# Mutating a nanobody against bacterial fumarate hydratase

The target is a bacterial fumarate hydratase, possibly a single domain of it: MSQIKLTTPLYSSIVEKLRIGQRALLSGIIYTAEEEAHKKMVESLRKNEKLPFPIAYQVLFYVSFSPVKPGHMCGSAGPSNGEKFDPYTPLLIDHGVKGMIGKGSRSPEVINALKKHKAVYFAAVGGASALIASSVKSCRVIAYPELGDEAVCELVVKDLPVIVVNDVLGGDLYAESAKIYTSK

The starting nanobody, numbered sequentially rather than by an antibody scheme: QVQLQESGGGLVQAGSSLRLACAATGSIFSINAMGWYRQAPGKQRGMVAIISGKGLIFYADSVKGRFTISRDNAKNTVYLQMNSLKPEDTATYYCHARIRLAGDTSGKYYYYWGQGTQVTVSS

Co-folded model of the target and the binder:
């Protein structure tokens, strides 16, 4: 079996062992956050204000999420491209965020922050909307309700499939894939 | 080009109920969030209840279990049913909405406030 099981909150001792290309099943509490929620978090942190939800050792999931019915596909948008969050991510990692779930690549600045603070970036795996619906057991709005469908939601997830895109060694799954195609 | 109009405020005794309504009119493509804030004299405006376009609902702790927000999508109207009113609920209640405008291709959300409706709860 090549998949590993991870449980939130994520501590440095577990994150340090993760390597690009590893597949994982993530369980526990994670938080949805889109771009406007990131802006609010960063604004608060720059003013030394307390955030309305915990971020230390937590995982942010780059989706908007609306529960429709238990066990059914929710009206979700995303996951968004991780690069959209690059301007905000280093400060959030510095304040203790240990994981993020999106798609696509991250900037060198983000990769350096992951190394420095021992954090990890994942991509969601498979048909993301269908897998997300089957893995999410509950959802509630916990912050920034003024953002509507893009409010921060606390999600309880079970066995959410992800793949490590960036690890604590400065690895980059997309960069390694590009080398394979060009190294003939 | 969007207007929010509140109605349903008034003076009531503690323990009574009121129902507020807020209708949104104008160049609306979609409403992403709509709901209620309140402000008592000398206090900051605080969130009361918000419902999103896809039906996510938030209540402030101070009103949870007493207030119920609901939405009539056909009328772009939200309602706040306020039960078991207390003197501490006395405030001006403002409708607030996060809206995409009809004909706007920017993808931006625009924020609107109503004029406010007074709720006074006497002991």
């Amino acid at each position: 079996m090549s998949q590993i099981k991870l449980t939130t909150p994520l501590y440095s001792s577990i994150v340090e062992k993760l390597r690009i290309g590893q597949r994982a099943l993530l369980s526990g509490i994670i938080y949805t956050a889109e771009e406007e929620a990131h802006k609010k978090m960063v604004e608060s942190l720059r003013k030394n204000e307390k955030l309305p939800f915990p971020i230390a050792y937590q995982v942010l999931f780059y989706v908007s999420f609306s529960p429709v019915k238990p066990g059914h596909m929710c009206g979700s948008a995303g996951p968004s491209n991780g690069e959209k969050f690059d301007p905000y991510t280093p400060l959030l990692i510095d304040h203790g965020v240990k994981g993020m779930i999106g798609k696509g690549s991250r900037s060198p600045e983000v990769i350096n922050a992951l190394k420095k603070h021992k954090a990890v970036y994942f991509a969601a795996v498979g048909g993301a909307s269908a897998l997300i619906a089957s893995s999410v057991k509950s959802c509630r709005v916990i912050a920034y309700p003024e953002l509507g469908d893009e409010a921060v939601c606390e999600l309880v997830v079970k066995d959410l499939p992800v793949i490590v895109v960036n690890d604590v060694l400065g690895g980059d799954l997309y960069a390694e894939s590009a080398k394979i195609y060009t190294s003939k | 080009q969007v207007q929010l109009q509140e109605s349903g405020g008034g003076l009531v005794q503690a323990g009574s109920s009121l129902r507020l309504a807020c209708a949104a009119t104008g160049s609306i493509f979609s409403i992403n969030a709509m709901g209620w804030y309140r402000q008592a004299p000398g206090k900051q405006r605080g969130m009361v209840a918000i419902i999103s376009g896809k039906g996510l609902i938030f209540y402030a702790d101070s009103v949870k279990g007493r207030f119920t927000i609901s939405r009539d999508n056909a009328k772009n109207t939200v309602y706040l049913q306020m039960n078991s009113l207390k003197p501490e609920d006395t405030a001006t209640y403002y409708c607030h909405a996060r809206i995409r405008l009809a004909g706007d291709t920017s993808g931006k959300y625009y924020y609107y406030w109503g004029q406010g409706t007074q709720v006074t709860v006497s002991s």

The structures and all effects on binding described here are computed predictions, and none has been measured.

## Design 1: p.Ser52Ala

With p.Ser52Ala in CDR2, the nanobody is predicted to bind much more weakly than the starting design, our initial reference. Ser52 lies against the target's Gly148–Asp149 loop and hydrogen-bonds to Asp149. Alanine removes only the hydroxyl, yet the complex can no longer be modelled reliably, which suggests that this bond is an important anchor. The reference stays.

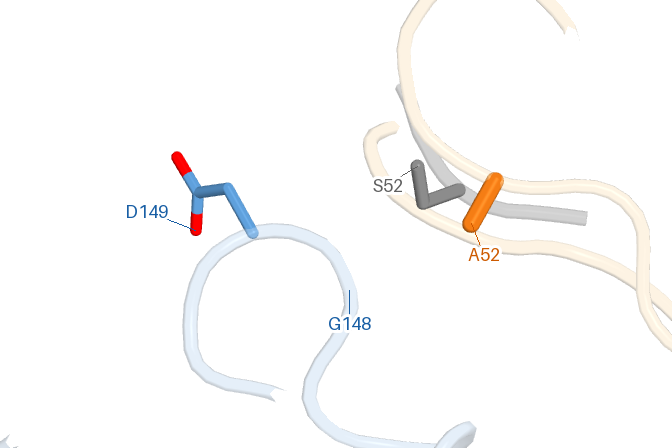
The p.Ser52Ala site beside target Gly148 and Asp149, with the old side chain gray, the new one orange and target residues blue. Only one of the repeated predictions is pictured each time, with dashes for its possible hydrogen bonds; the text follows the consensus of the predictions, so the two can differ.

## Design 2: p.Leu56Ile and p.Arg98Tyr

Pairing p.Leu56Ile in CDR2 with p.Arg98Tyr in CDR3 gives much weaker predicted binding, and both are dropped. In the reference, Leu56 nestles among target Ser66, Pro67, Val141 and Asp149. Arg98 rests on target Leu147, hydrogen-bonds to its backbone and forms a salt bridge with Glu150. Tyrosine cannot supply that charge, and isoleucine branches closer to the backbone than leucine. The variant has no dependable placement, and either mutation could be responsible.

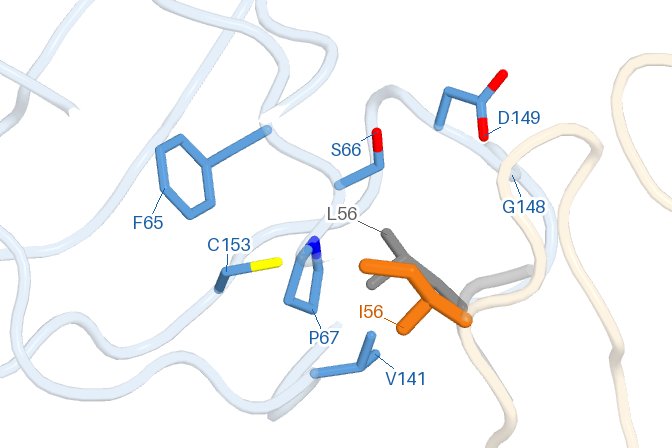
The p.Leu56Ile site, overlaid on the reference pose, near target Ser66, Pro67, Val141 and Asp149.

## Design 3: p.Asn32Leu

The CDR1 mutation p.Asn32Leu is predicted to bind much more weakly and is set aside. Asn32 only grazes target Leu147, Gly148 and Asp149, yet with leucine the binding mode becomes uncertain. Such light contacts hardly account for so large an effect, though a polar amide may suit the edge of this acidic loop better than a hydrocarbon does.

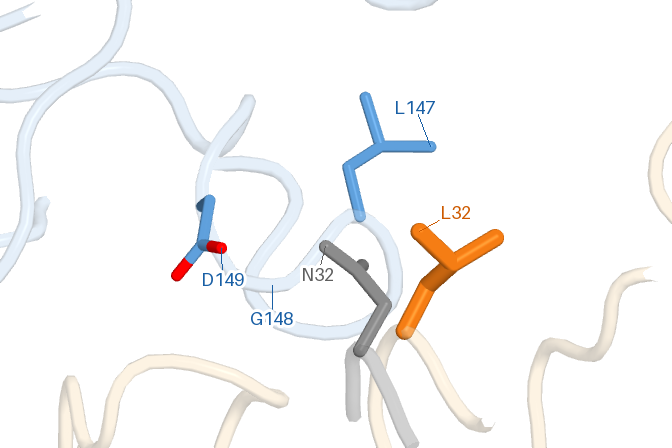
The p.Asn32Leu site with target Leu147, Gly148 and Asp149.

## Design 4: p.Gly53Asn

Introducing p.Gly53Asn into CDR2 weakens predicted binding, so the reference is unchanged. Gly53 makes only a glancing contact with target Asp149, and the asparagine variant cannot be placed with confidence. The contacts leave this result unexplained.

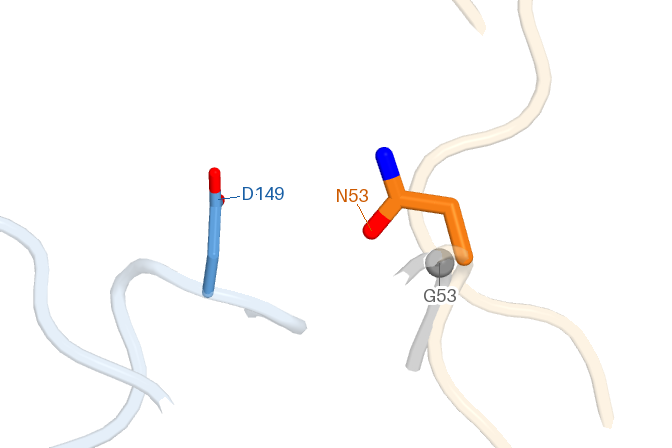
The p.Gly53Asn site next to target Asp149.

## Design 5: p.Ser52Asp and p.Phe58Leu

A design carrying p.Ser52Asp and p.Phe58Leu, both in CDR2, is expected to bind far more weakly, and neither is kept. Aspartate puts a negative charge where serine hydrogen-bonded to target Asp149. Leucine shrinks the side chain that covers Val141 and Pro145, a hydrophobic patch formed by a target strand and helix. No credible complex emerges, and repulsion and lost packing are both plausible causes.

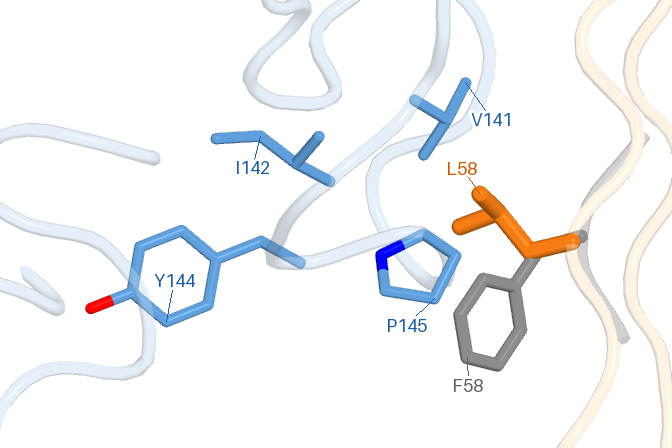
The p.Phe58Leu site, overlaid on the reference pose, facing target Val141, Ile142, Tyr144 and Pro145.

## Design 6: p.Ser52Thr and p.Tyr109Gly

Here p.Ser52Thr accompanies p.Tyr109Gly in CDR3, and the nanobody is predicted to bind more weakly. Thr52 still meets target Gly148 but loses Asp149, hydrogen bond included, while Gly109 gives up the tyrosine's faint contact with Glu150. Elsewhere, binder Ala33 gains contact with Glu146, framework Met47 leaves Pro145, and Lys54 loses its backbone hydrogen bond to Asp149. Threonine's extra methyl may misalign the hydroxyl, although the two mutations cannot be separated. We keep the reference.

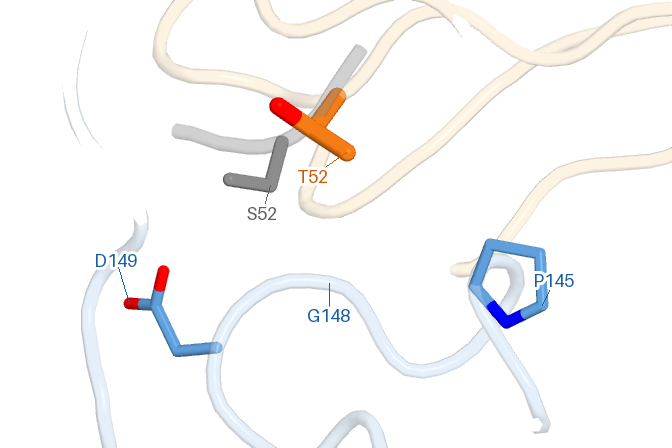
The p.Ser52Thr site with target Pro145, Gly148 and Asp149.

## Design 7: p.Ala33Leu and p.Ile50Tyr

Predicted binding drops steeply with p.Ala33Leu in CDR1 and p.Ile50Tyr in CDR2, and the pair is discarded. Ile50 sits on the target's helical Pro145 and Glu146, and Ala33 just reaches those residues and Gly148. Both mutations add bulk against the same short stretch. Crowding by either could explain why the model finds no convincing arrangement.

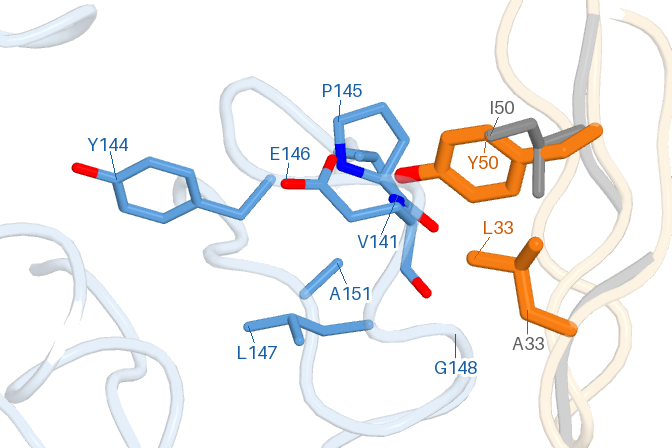
The p.Ile50Tyr and p.Ala33Leu sites, overlaid on the reference pose, around target Pro145, Glu146 and Gly148.

## Design 8: p.Ala33Thr and p.Phe58Tyr

Combining p.Ala33Thr with p.Phe58Tyr also yields a nanobody predicted to bind much more weakly, with no trustworthy pose. Threonine adds a branch where alanine skims target Pro145, Glu146 and Gly148. Tyrosine adds a hydroxyl to the ring lying on Val141 and Pro145, where it may lack a partner. Either small addition could be the problem, and neither goes forward.

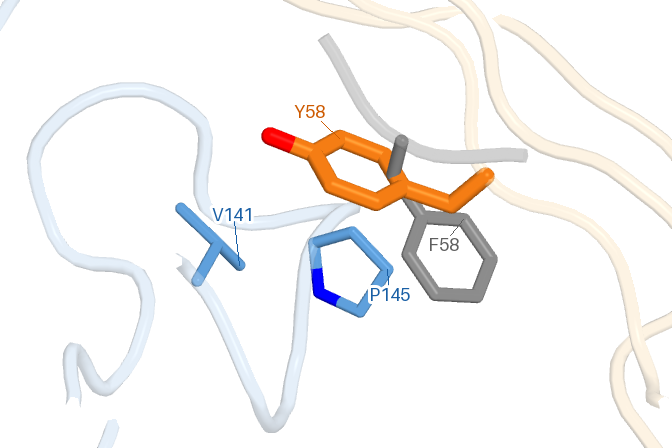
The p.Phe58Tyr site over target Val141 and Pro145.

## Design 9: p.Ala33Arg

On its own, p.Ala33Arg is predicted to bind far more weakly, leaving the reference in place. A positive charge near target Glu146 might look attractive, but alanine's light contacts give way to an unresolved binding mode. Together with the paired leucine and threonine designs, this suggests there is little room at position 33.

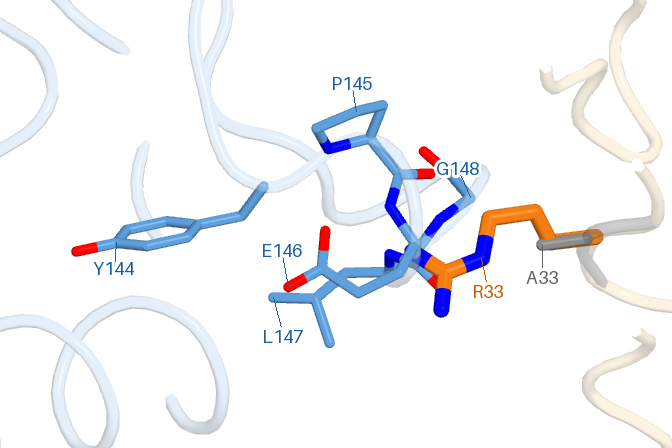
The p.Ala33Arg site, overlaid on the reference pose, near target Pro145, Glu146 and Gly148.

## Design 10: p.Leu56Phe

The p.Leu56Phe design is predicted to bind more weakly and is not retained. Phenylalanine keeps leucine's contacts with target Pro67 and Val141 but loses Ser66 and Asp149, and binder Ser52 no longer packs against Asp149. The site apparently selects for shape as well as hydrophobicity, and the rigid ring may hold CDR2 slightly off the target loop.

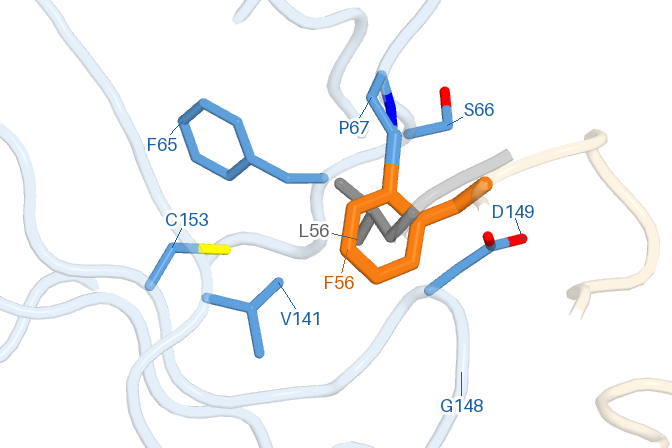
The p.Leu56Phe site among target Ser66, Pro67, Val141 and Asp149.

## Design 11: p.Ser52Lys

With p.Ser52Lys, predicted binding is much weaker, and the serine stays. Lysine could in principle pair with target Asp149, but the snug serine contact with Gly148 and Asp149 is replaced by no well-defined complex at all. Taken with alanine, aspartate and threonine, this points to a need for a small, precisely placed hydroxyl.

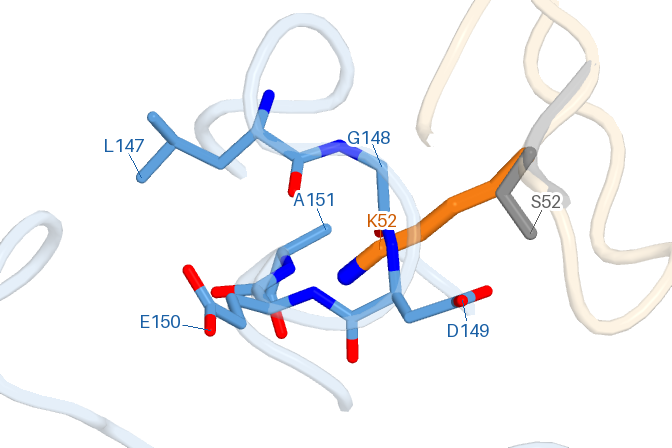
The p.Ser52Lys site, overlaid on the reference pose, beside target Gly148, Asp149 and Glu150.

## Design 12: p.Asn32Asp

Making p.Asn32Asp gives a design expected to bind more weakly, so it is left behind. Where the neutral amide brushed the target loop, a carboxylate now sits close to Asp149. Binder Ser52 loses its packing against that aspartate, and Lys54 its backbone hydrogen bond to it. Repulsion probably loosens the neighboring contacts, and with the leucine result this argues for a polar but uncharged residue here.

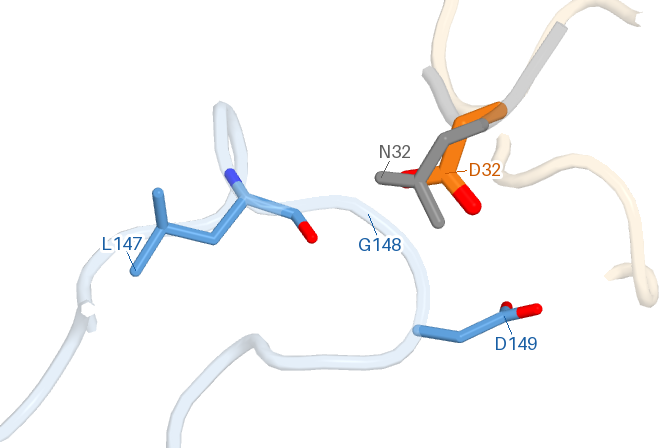
The p.Asn32Asp site with target Leu147, Gly148 and Asp149.

## Design 13: p.Lys54Ser

With p.Lys54Ser in CDR2, the nanobody is predicted to bind much more tightly, and it becomes the new reference. Lys54 lay against target Ser66 and Asp149 and made a backbone hydrogen bond to Asp149, but no salt bridge. Serine preserves that bond, adds a side-chain hydrogen bond to the same aspartate, and contacts Phe65 and Ser66. Binder Leu56 loses touch with Pro67, apparently at little cost. A short hydroxyl seems to serve Asp149 better than a long, flexible cation.

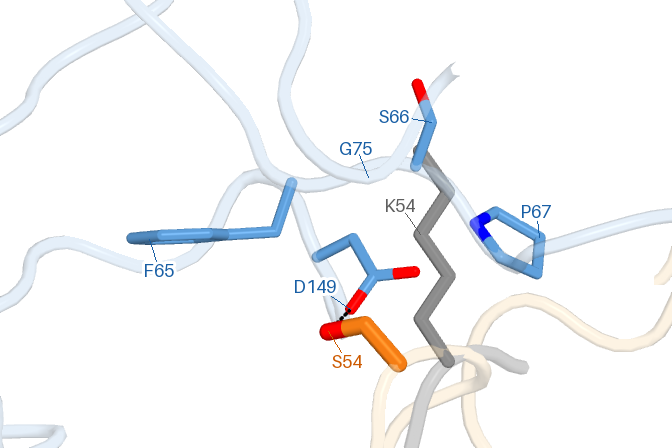
The p.Lys54Ser site among target Phe65, Ser66, Pro67 and Asp149.

## Design 14: p.Met34Ile

Adding p.Met34Ile in CDR1 leaves predicted binding essentially unchanged. Neither methionine nor isoleucine makes a lasting target contact, as expected for a position that usually faces the nanobody's core. Binder Ile50 loses its contact with target Glu146 without evident penalty. The reference remains Design 13.

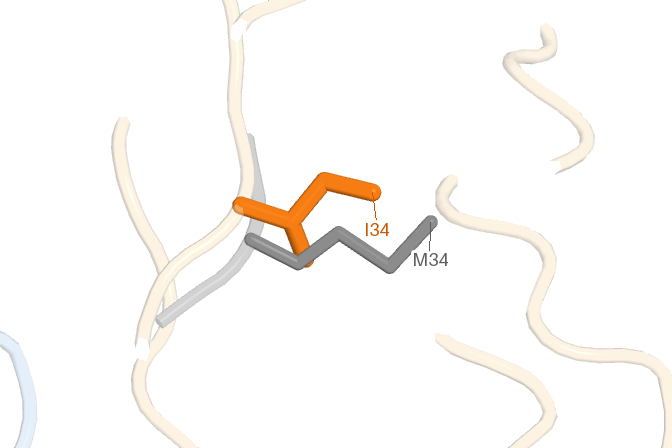
The p.Met34Ile site, with no target residue close enough to draw.

## Design 15: p.Gly53Lys and p.Tyr111Phe

Together, p.Gly53Lys in CDR2 and p.Tyr111Phe in CDR3 are predicted to bind more tightly, and both join Ser54 in the new reference. Tyr111 had no consistent target contact, whereas Phe111 leans against Glu146, perhaps settling more easily without the hydroxyl. Gly53 grazed target Pro67 and Asp149, and Lys53 grazes only Asp149. Its charge may complement this acidic surface, though no salt bridge appears. Neither mutation can be credited alone, but despite the asparagine result, position 53 evidently need not be glycine.

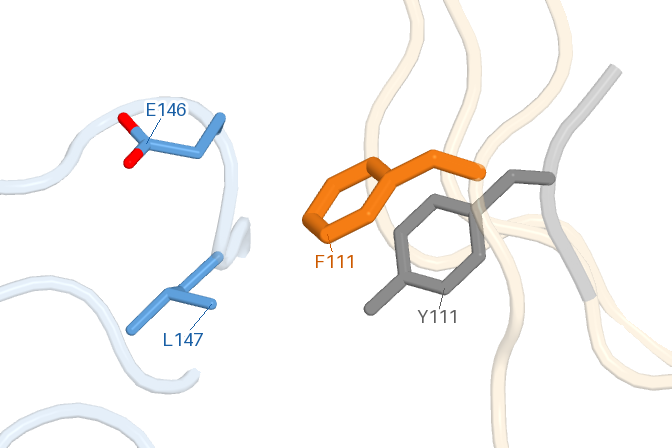
The p.Tyr111Phe site beside target Glu146 and Leu147.

## Design 16: p.Phe58Pro

Against this reference, p.Phe58Pro is predicted to bind far more weakly and is rejected. Proline removes the aromatic ring covering target Val141 and Pro145, and it also constrains the backbone and takes away its amide hydrogen. Lost packing, local distortion or both could explain why the nanobody no longer docks convincingly.

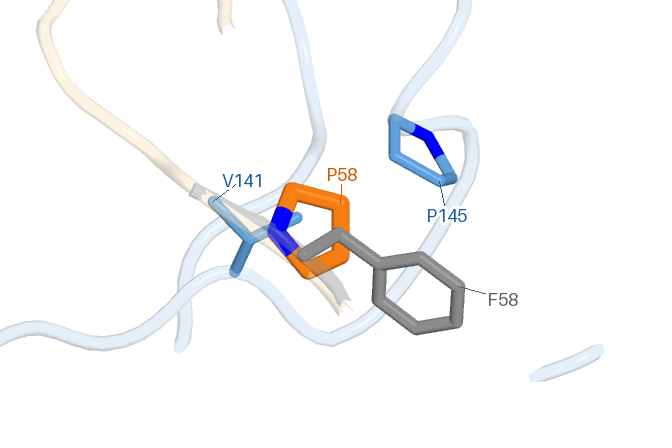
The p.Phe58Pro site, overlaid on the reference pose, opposite target Val141 and Pro145.

## Design 17: p.Asn32Ala and p.Phe111Asp

Much weaker binding is predicted for p.Asn32Ala with p.Phe111Asp, so the reference holds. In that reference, Asn32 hydrogen-bonds to the backbone of target Asp149, whereas alanine merely skims Gly148 and Asp149. Asp111 gives up the ring's contact with Glu146 and may be repelled by it. The damage spreads: binder Ile50 loses Glu146, and Arg98 loses both its hydrogen bond to the Leu147 backbone and its salt bridge with Glu150. Each mutation removes a contact, and their shares are unknown.

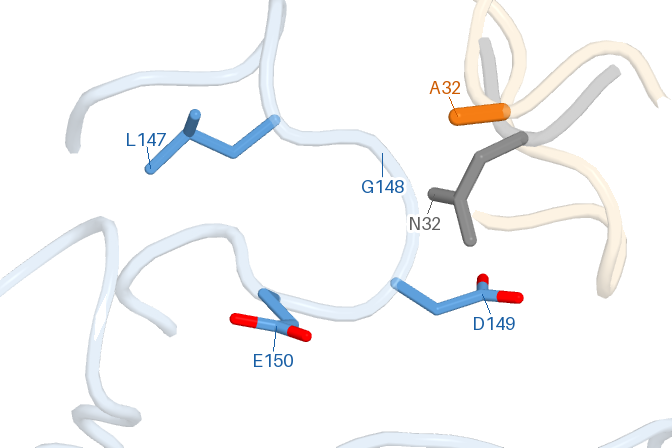
The p.Asn32Ala site along target Leu147, Gly148, Asp149 and Glu150.

## Design 18: p.Ser54Lys and p.Phe58Tyr

The combination of p.Ser54Lys and p.Phe58Tyr is predicted to bind much more weakly, and neither is adopted. The nanobody shifts on the target. Ser54 touched Ser66 and Pro67 and hydrogen-bonded to Asp149, but the restored lysine finds no stable partner. Tyr58 leaves Val141 and Pro145 for target Cys74, while binder Asn32 loses its bond to the Asp149 backbone and Ile50 its contact with Glu146. Reversing a favorable mutation probably contributes. Since earlier designs held their pose with Lys54, the tyrosine may be involved in the shift.

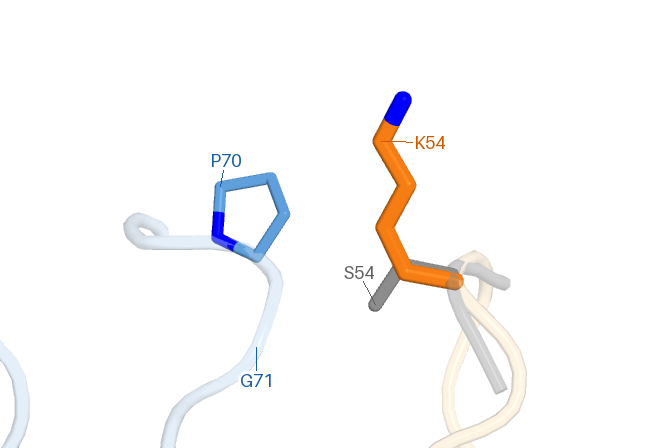
The p.Ser54Lys site near target Pro70 and Gly71, with the old binder overlaid on the new pose.

## The final design and what the target wants

The best overall is Design 15, carrying p.Gly53Lys, p.Lys54Ser and p.Tyr111Phe. Its interface is modelled with confidence, and it is predicted to bind much more tightly than the starting nanobody.

Final sequence: QVQLQESGGGLVQAGSSLRLACAATGSIFSINAMGWYRQAPGKQRGMVAIISKSGLIFYADSVKGRFTISRDNAKNTVYLQMNSLKPEDTATYYCHARIRLAGDTSGKYYFYWGQGTQVTVSS

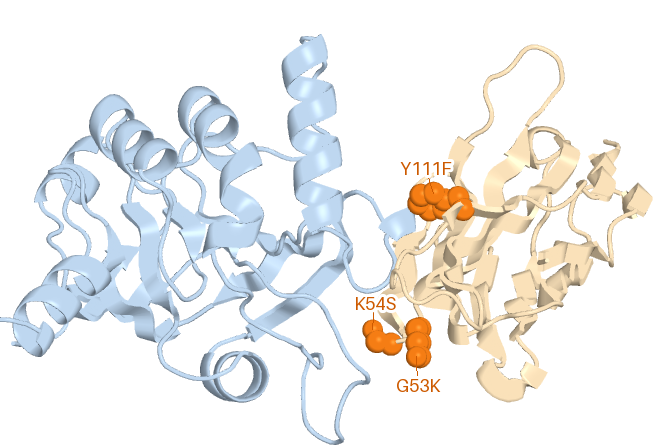
The final complex, with the target pale blue, the binder pale orange and side chains that differ from the start as orange spheres.

The predictions favor a binder that surrounds target Asp149 with compact, neutral hydrogen-bonding groups: serines at 52 and 54, and Asn32 reaching the aspartate's backbone. Beside this polar center, they favor closely fitted hydrophobic side chains, with Leu56 on target Phe65 and Val141, Phe58 on Val141 and Pro145, and Met47 and Ile50 on Pro145 and Glu146. From CDR3, Arg98 supplies the salt bridge to Glu150 and a bond to the Leu147 backbone, and Phe111 covers Glu146. Support for Phe111 and Lys53 comes only from their joint introduction, and Ile50 and Arg98 were never changed alone.

The predictions disfavor extra bulk at 33, an aromatic ring at 56, and every replacement tried at 32, 52 and 58, though several were tested only in pairs. Negative charge near the target's Glu146, Asp149 and Glu150 looks best avoided, but positive charge is no general remedy, since it fares poorly at 33, 52 and 54. On this acidic surface, fit and hydrogen-bond geometry appear to count for more than simply supplying the opposite charge.